The target was a cytochrome c domain-containing protein from Bacteroidota, possibly just one domain of it.

Target sequence: MFFGFNSAPPKVPDARQVKKSADAVRAGTKIYLDKCQICHDAQDIDMRKKSYTQMMPMLASMVDMEKLSKKEIDQVAAYVYSVSKK

Starting antibody Fv, numbered sequentially along each chain: VH: EVQLVESGGGLVQPGGSLRLSCAASGFTFSFYDMHWVRQAPGKGLEWVASIDPDVGDTSYADSVKGRFTISADTSKNTAYLQMNSLRAEDTAVYYCARGFPLSIEGLLLLYWGQGTLVTVSS VL: DIQMTQSPSSLSASVGDRVTITCRASQSISDDLAWYQQKPGKAPKLLIYSASSLFSGVPSRFSGSRSGTDFTLTISSLQPEDFATYYCQQDRNGLVTFGQGTKVEIK

The two are predicted to dock like this:
């Protein structure tokens, strides 16, 4: 009855929380290329033309679908932030 | 599945013209930069031109400026390379490639077509 | 313009050898460098991106490193399928630049 409705969604950092280090971006790029970009739906994402905040809902969906850990989520978020529109 | 298929190569005389096509599928065409990269027989890779299909921004290597024009038709998911005033040194296999962002200024050419041969000879 | 100076232009090696290929950028490009492998009659294939990150499905005998503006591709134990030409690539300011290539041949 309340299953799924009361589940906390995977937490995706907002733009202020996102890790910006080169190491986090590099790790996140690898996770994205290995797990996310090979999906058919990932081919329809225009990260260069959306702000990170606009990308957050799609990122949340992708990290949940790929069952990423908290560390991996922080790293993929760093990558998406690094390529998104500023 | 991302696919890129080049066509339009052939034999042409110096001073002639040729138009290459790169038919794209498996992704939203306007979301990604498209590139032409050429390779002369026995030589290395040389970038030729790039286009952002959404806004139409272009860039060219110095060796082709004023002679080559890159364009895109988003309704046909196709990029083009119009080559005018062809010279013997333009003889090459021409590849199209799709960009993938590494950073705002970074680029990764992850997807390539099979190439189409252009021979400029009298 | 950023120039990429790749060396050596060719080398001969035997299966099992350790092979090292170098690219030098004429100015700082941070880690924005990729390595590609190309076999005759085929389009290039990505090996390494961001200077040192191994692309999915690429064997672990390939590695990349950076020291300042010097970038190195290493094959720790050369295999028969590794005889190919290797290119480094960067882009900055909307211009894409490849190194001249390194042909790895059978000794």
């Amino acid at each position: 009855m309340f299953f799924g409705f009361n589940s906390a969604p995977p937490k995706v950092p907002d733009a202020r929380q996102v890790k910006k280090s080169a190491d986090a971006v590099r790790a996140g790029t690898k996770i994205y290329l290995d797990k996310c970009q090979i999906c058919h739906d990932a081919q329809d994402i225009d990260m260069r033309k959306k702000s990170y905040t606009q990308m957050m809902p799609m990122l949340a969906s992708m990290v949940d679908m790929e069952k990423l850990s908290k560390k991996e989520i922080d790293q993929v978020a760093a990558y998406v932030y690094s390529v998104s529109k500023k | 599945e991302v696919q890129l298929v080049e066509s339009g190569g052939g034999l042409v005389q110096p001073g002639g013209s040729l138009r290459l096509s790169c038919a794209a599928s498996g992704f939203t065409f306007s979301f990604y930069d498209m590139h032409w990269v050429r390779q002369a027989p026995g030589k290395g890779l040389e970038w030729v031109a790039s286009i952002d299909p959404d806004v139409g921004d272009t860039s060219y290597a110095d060796s082709v400026k004023g002679r080559f024009t890159i364009s895109a038709d988003t309704s046909k998911n196709t990029a083009y390379l119009q080559m005018n005033s062809l010279r013997a040194e333009d003889t090459a296999v021409y590849y199209c490639a799709r960009g993938f962002p590494l950073s705002i200024e970074g680029l990764l050419l992850l997807y390539w077509g099979q190439g189409t041969l252009v021979t400029v000879s009298s | 313009d950023i120039q990429m100076t790749q060396s050596p232009s060719s080398l001969s090696a035997s299966v099992g050898d350790r092979v090292t290929i170098t690219c030098r950028a004429s100015q700082s490009i941070s880690d924005d460098l990729a390595w590609y492998q190309q076999k005759p009659g085929k389009a290039p294939k990505l090996l390494i991106y961001s200077a040192s990150s191994l692309f999915s499905g690429v064997p672990s005998r390939f590695s990349g490193s950076r020291s300042g503006t010097d970038f190195t591709l290493t094959i720790s134990s050369l295999q028969p399928e590794d005889f190919a030409t290797y290119y480094c690539q960067q882009d900055r300011n909307g211009l894409v630049t490849f190194g001249q290539g390194t042909k790895v041949e059978i000794k």

All structures and binding outcomes here came from computed predictions, and none was measured.

After heavy-chain Tyr32Trp, Leu110Val and Tyr111Gln with light-chain Ser56Tyr, the first design showed a loss in predicted affinity relative to its parent, the starting antibody. Neither could be placed reliably on the target, so contacts offered no explanation.

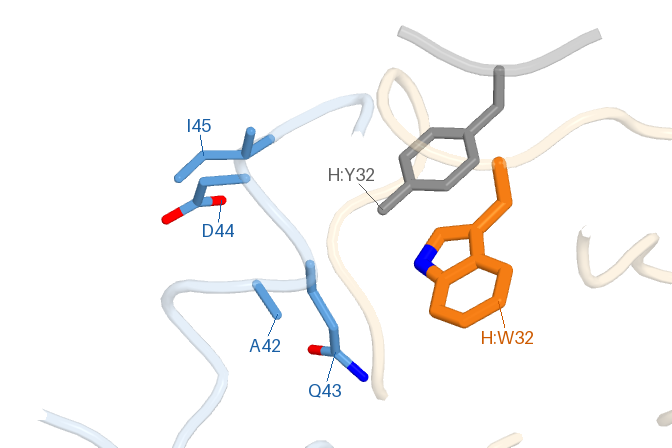
Heavy-chain Tyr32Trp near target Ala42 to Ile45, with the old side chain gray, the new one orange and target residues blue. These views use one predicted model apiece and draw its polar contacts as dashes; the text counts only contacts that most of the models share.

Heavy-chain Phe100Leu, in CDR-H3, lowered predicted binding. The pose remained uncertain, so any role for the lost aromatic ring could not be traced.

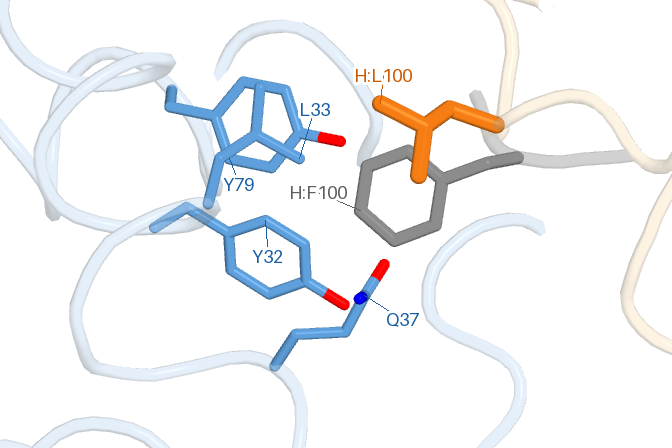
Heavy-chain Phe100Leu with target Tyr32, Leu33, Gln37 and Tyr79.

Heavy-chain Tyr32Asp left the antibody about as good a binder in prediction. Trading this CDR-H1 ring for an acid did not settle the pose, and the parent stayed.

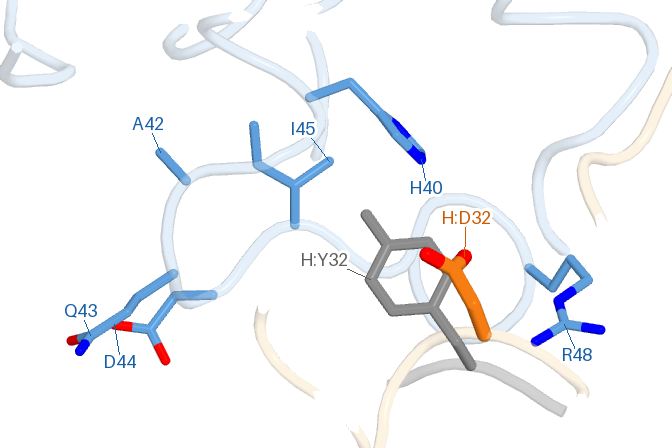
Heavy-chain Tyr32Asp near target His40, Gln43, Asp44 and Arg48.

With heavy-chain Phe31Gly, Tyr32Asp and Leu110Val plus light-chain Ser50Asp, computed affinity fell below the parent's. There was still no dependable pose. Since Tyr32Asp alone had been neutral, the cost probably lay in the other swaps or the combination.

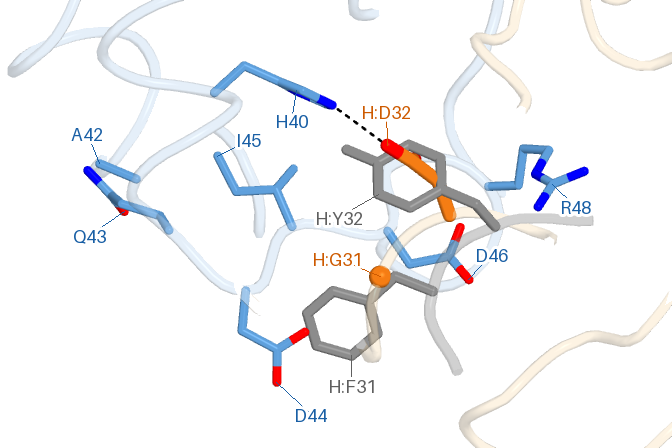
Heavy-chain Tyr32Asp and Phe31Gly near target His40, Ala42 to Asp46 and Arg48.

Heavy-chain Ile104Arg, in CDR-H3, raised predicted binding. The complex now had a well-defined pose, in which the arginine hydrogen-bonded to the backbone of target Tyr81, Ser82 and Ser84 and lay against Val83 and Lys86. The end of a helix exposes carbonyl oxygens that arginine's side chain can bond to and isoleucine's cannot, which plausibly outweighed the nearby positive charge of target Lys86. This design became the parent.

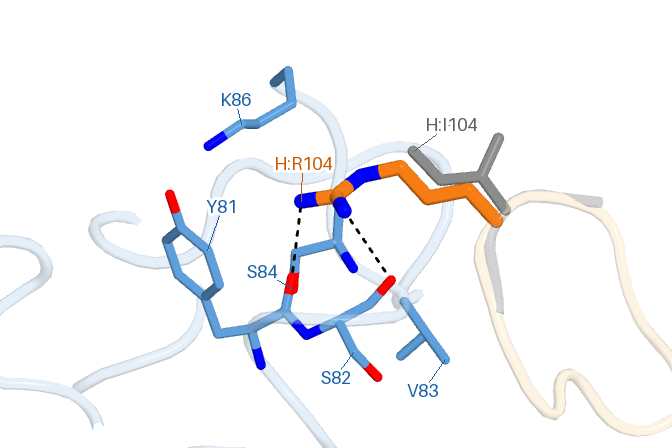
Heavy-chain Ile104Arg with target Tyr81 to Ser84 and Lys86.

Heavy-chain Ser30Tyr, Tyr32Glu and Leu102Val with light-chain Tyr49Ser made a weaker predicted binder. In the parent, heavy-chain Tyr32 had bonded to the backbone of target Ala42 and rested on Gln43, while light-chain Tyr49, a framework residue, covered target Thr29, Lys30 and Leu33. The other two positions made only glancing contact. The pose became uncertain, perhaps from losing both rings, though no swap was isolated.

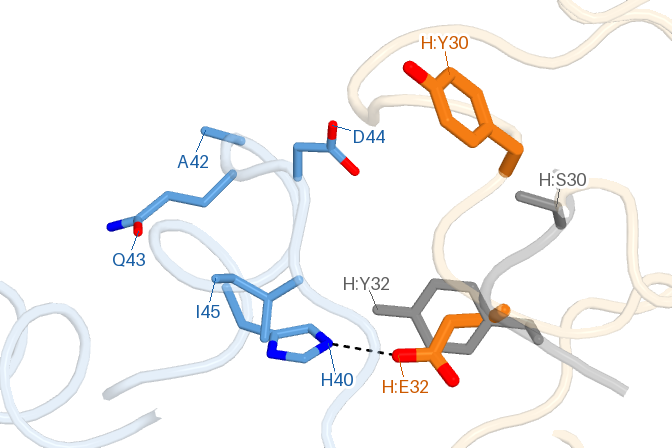
Heavy-chain Tyr32Glu and Ser30Tyr near target His40 and Ala42 to Ile45.

After heavy-chain Phe31Trp, modelled affinity dropped. The phenylalanine had lain along target loop residues Asp44, Ile45 and Asp46, whereas the tryptophan design had no reliable placement. The larger ring may not have fitted against this loop.

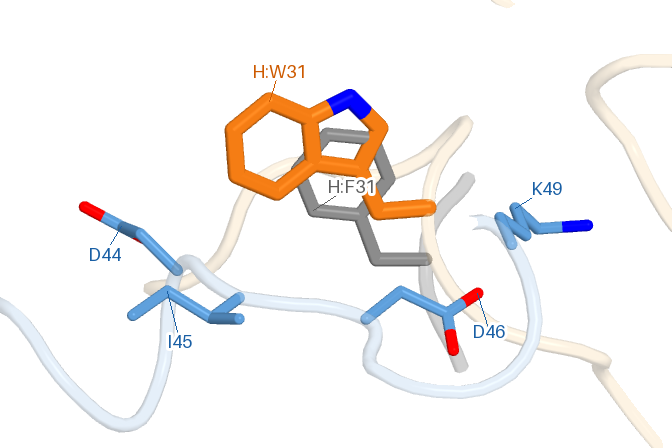
Heavy-chain Phe31Trp with target Asp44, Ile45, Asp46 and Lys49.

Heavy-chain Asp54Arg, in CDR-H2, kept predicted binding steady. The aspartate had formed a salt bridge with target Lys49 while sitting close to the like-charged Asp46. Arginine paired with Asp46 instead and leaned on Lys49. One ion pair apparently replaced another of similar worth, and the swap was not kept.

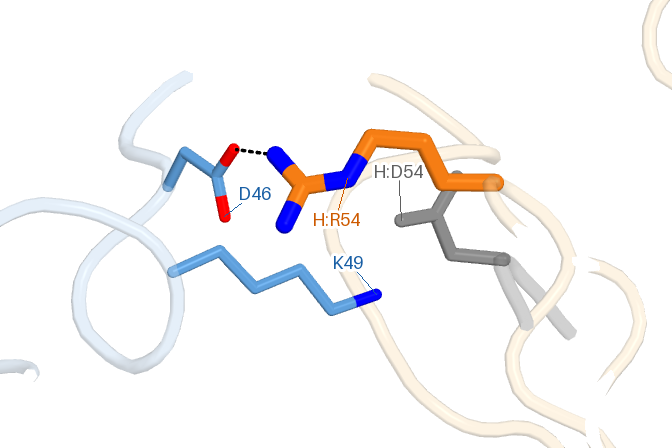
Heavy-chain Asp54Arg with target Asp46 and Lys49.

Heavy-chain Leu107Glu, in CDR-H3, left the antibody a stronger predicted binder. Leucine had made no lasting contact, but glutamate formed a salt bridge with target Arg48, a likely source of the gain. The backbone of heavy-chain Ser103 also bonded to Arg48, and heavy-chain Tyr32 bonded to target Asp44 as heavy-chain Thr28 stopped resting on it. The swap was carried forward.

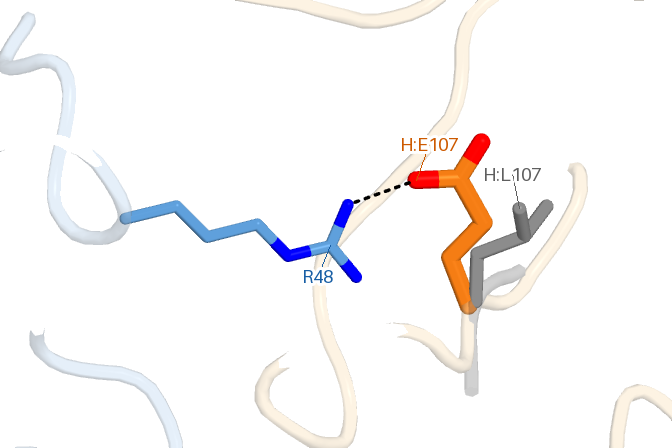
Heavy-chain Leu107Glu with target Arg48.

Heavy-chain Gly99Ala and Leu108Met, both in CDR-H3, brought a gain in computed affinity. Position 99 made no steady contact either way. Leucine had only grazed target Leu33, while the longer, flexible methionine settled against this hydrophobic helix residue. Heavy-chain Phe31 gained contact with target His40, Asp41 and Arg48, and heavy-chain Thr28 and Tyr32 lost hydrogen bonds to Asp44. Better packing may have helped, but the swaps were not separated, and both entered the parent.

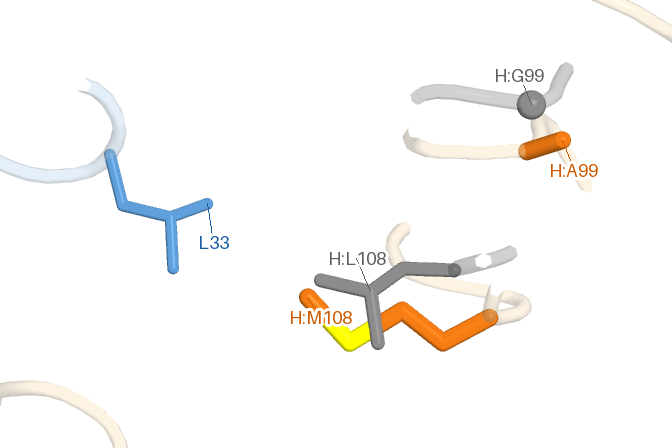
Heavy-chain Leu108Met and Gly99Ala with target Leu33.

Light-chain Ser30Gly held predicted binding level. Neither residue at this CDR-L1 position engaged the target, consistent with the lack of effect, and the parent was unchanged.

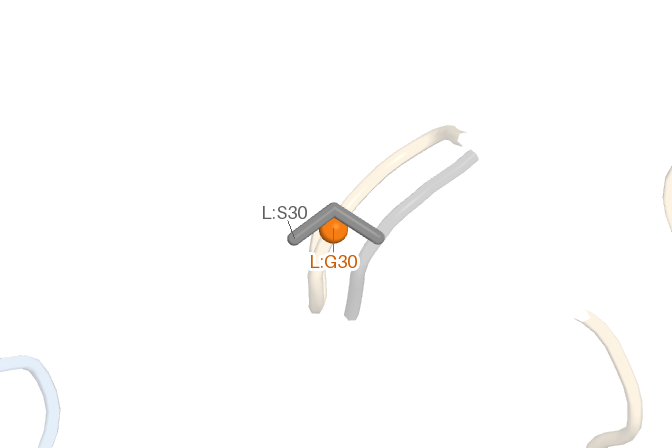
Light-chain Ser30Gly, with no target residue close enough to draw.

Heavy-chain Phe31Asn with light-chain Ser30Gly gave a weaker binder in the model. Phenylalanine had spread across target His40, Asp41 and Asp44 to Asp46. Asparagine bonded to the backbone of Gln43 and Ile45 and kept the main-chain bond to Arg48, but packed only against Ile45. Light-chain Ser56 also lost its hydrogen bond to target Asp34. As Ser30Gly alone had been neutral, Phe31Asn was the likelier cause, its new bonds seemingly not repaying the lost contacts in this parent.

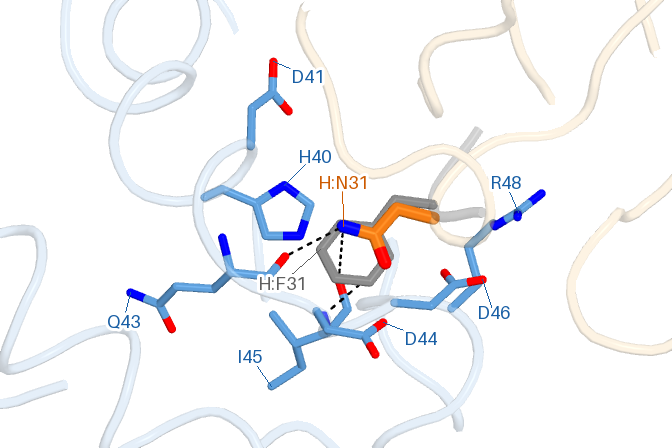
Heavy-chain Phe31Asn with target His40, Asp41, Gln43 to Asp46 and Arg48.

After heavy-chain Arg104Pro, predicted affinity fell far below the parent's. Arginine had bonded to the backbone of target Tyr81 and Ser84 and, through its own main chain, to Ser82. Proline has neither a side-chain donor nor a backbone NH, and merely rested on Ser82. CDR-H1 also shifted its contacts from target His40 and Asp41 toward Asp44. The size of the loss suggested that arginine's hydrogen bonds anchored the complex.

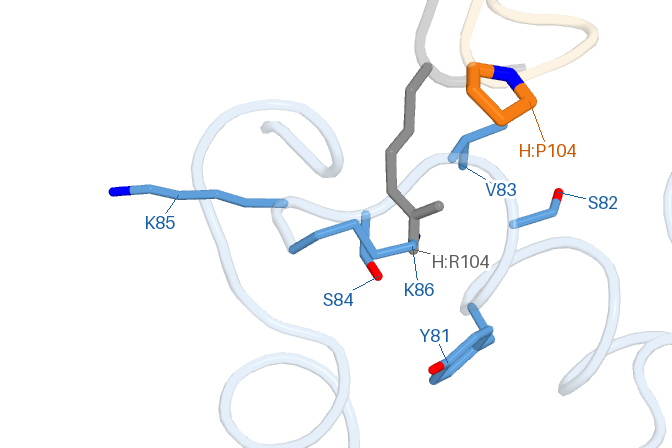
Heavy-chain Arg104Pro with target Tyr81 to Lys86.

Heavy-chain Phe27Leu, Phe31Trp, Asp52Ile and Arg104Phe sharply lowered modelled binding, and no trustworthy pose remained. Phe27 had only brushed target Asp41, but Asp52 had formed salt bridges with target Arg48 and Lys49. Hydrophobic side chains could replace neither those nor the bonds of Arg104, and Phe31Trp had already been unfavorable alone. Any of these could have contributed.

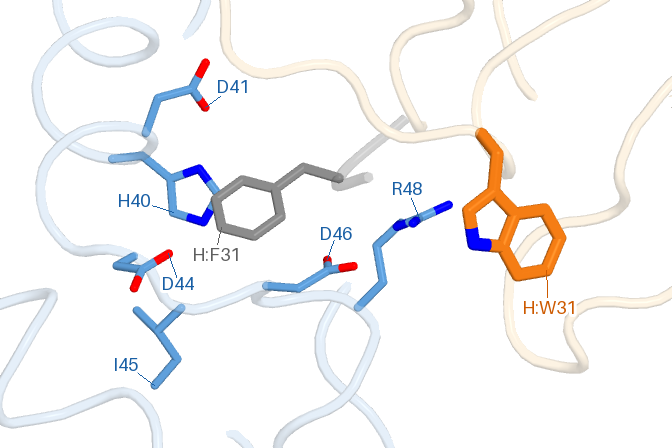
Heavy-chain Phe31Trp, with the variant laid onto the parent's pose, near target His40, Asp41, Asp44 to Asp46 and Arg48.

Heavy-chain Phe31Asn and Val55Asp with light-chain Asp91Ala and Leu95Arg produced a stronger predicted binder. Valine had hardly reached target Lys49, whereas aspartate formed a salt bridge with it. Asn31 again traded ring packing for bonds to the backbone of target Gln43 and Ile45, this time also touching Asp46. Heavy-chain Phe27 and Thr28 closed onto target Asp41, and Thr28 bonded to the Gln43 backbone. Heavy-chain Asp54 no longer crowded target Asp46, though light-chain Ser56 lost its bond to Asp34. The CDR-L3 positions made no steady contact before or after. Given the earlier result with Phe31Asn, the gain may have depended on its companions, but none was isolated. All four were carried forward.

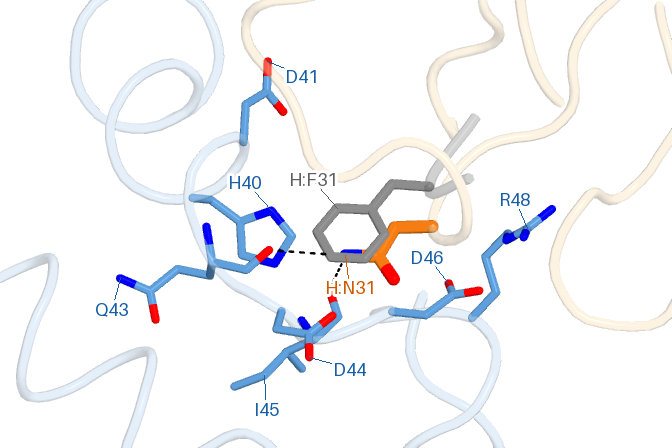
Heavy-chain Phe31Asn with target His40, Asp41, Gln43 to Asp46 and Arg48.

Heavy-chain Phe27Ser and Ser103Leu caused a large loss in computed affinity. Phe27 had rested on target Asp41, and Ser103 had lightly touched target Ser82 and Val83. The pose became uncertain. Removing the ring or adding bulk beside heavy-chain Arg104 could each have been responsible.

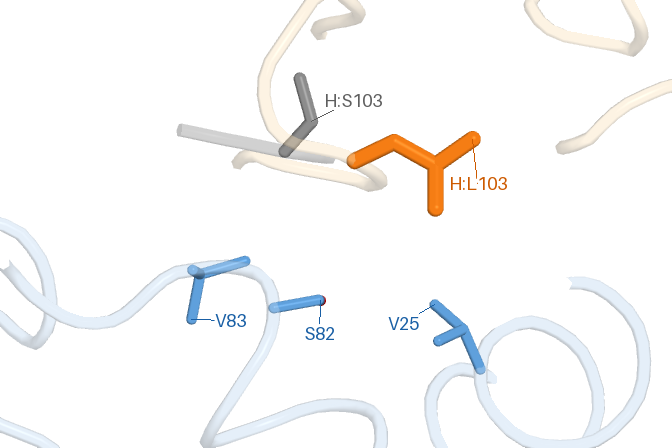
Heavy-chain Ser103Leu with target Val25, Ser82 and Val83.

Heavy-chain Leu102Arg, in CDR-H3, greatly lowered predicted binding. Leucine had just grazed target Val83, while arginine lay against target Arg48. Heavy-chain Phe27 and Thr28 lost their hold on target Asp41 and Gln43, although heavy-chain Tyr32 gained a bond to the Gln43 backbone. A positive charge beside Arg48 probably disturbed the fit.

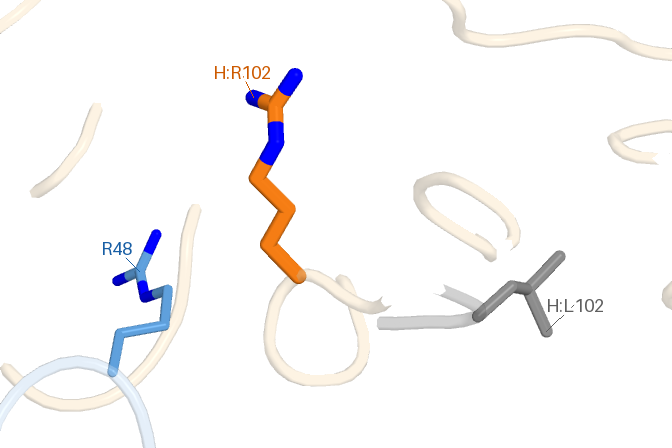
Heavy-chain Leu102Arg with target Arg48, the parent laid onto the new pose.

Heavy-chain Asn31Ser with light-chain Tyr49Glu left a much weaker predicted binder. Serine kept only packing on target Asp46, losing the hydrogen bonds to Gln43, Ile45 and Arg48. Glutamate still touched target Leu33 but not Thr29, and heavy-chain Phe27 and Thr28 slid from target Asp41 toward Gln43 and Asp44. Serine may have been too short and glutamate too polar, but their effects were not separated.

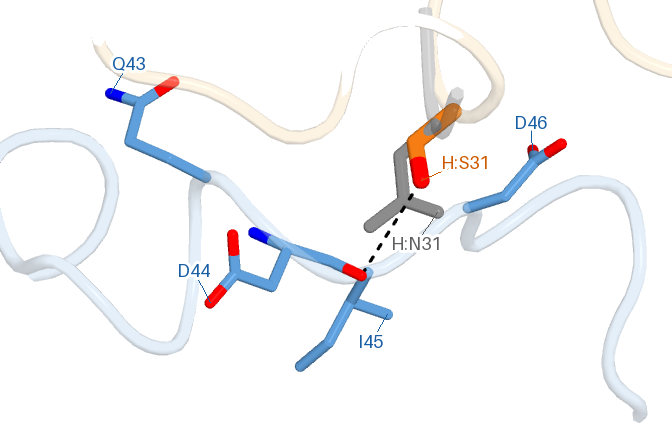
Heavy-chain Asn31Ser with target Gln43 to Asp46.

The best design overall carried heavy-chain Phe31Asn, Val55Asp, Gly99Ala, Ile104Arg, Leu107Glu and Leu108Met with light-chain Asp91Ala and Leu95Arg. It was predicted to bind far better than the start, through a confidently modelled interface.

Final sequence: VH: EVQLVESGGGLVQPGGSLRLSCAASGFTFSNYDMHWVRQAPGKGLEWVASIDPDDGDTSYADSVKGRFTISADTSKNTAYLQMNSLRAEDTAVYYCARAFPLSREGEMLLYWGQGTLVTVSS VL: DIQMTQSPSSLSASVGDRVTITCRASQSISDDLAWYQQKPGKAPKLLIYSASSLFSGVPSRFSGSRSGTDFTLTISSLQPEDFATYYCQQARNGRVTFGQGTKVEIK

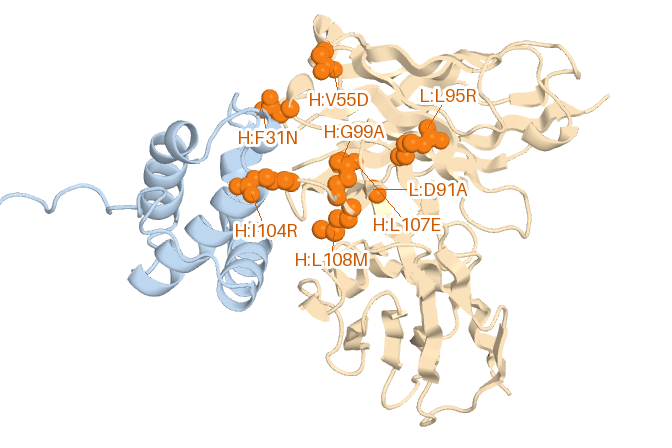
The final complex, with the target pale blue, the binder pale orange and side chains that differ from the start as orange spheres.

Against this target, the predictions most clearly favored arginine at heavy-chain 104, bonding to the backbone at the helix end around target Tyr81 to Ser84. They favored acids facing target Arg48 and Lys49, supplied by heavy-chain Asp33, Asp52, Asp54 and Asp55, although position 54 tolerated arginine. Glutamate at heavy-chain 107 helped when introduced, but its salt bridge was not among the final contacts.

The helical face around target Leu33 suited aromatic and hydrophobic side chains: heavy-chain Phe100 and Met108 and light-chain Tyr49. Target Gln37 and Asp41 took polar partners, with heavy-chain Arg98 reaching both, Tyr111 bonding to Gln37 and Tyr32 to Asp41. The target loop from Gln43 to Asp46 accepted phenylalanine packing at heavy-chain 31 or, in the final combination, asparagine hydrogen bonds, alongside heavy-chain Phe27 and Thr28.

In the heavy chain, the predictions disfavored tryptophan at 31, leucine at 100, arginine at 102 and, strongly, proline at 104. Designs that replaced heavy-chain Phe27 or light-chain Tyr49 also fared worse, though always with other swaps present.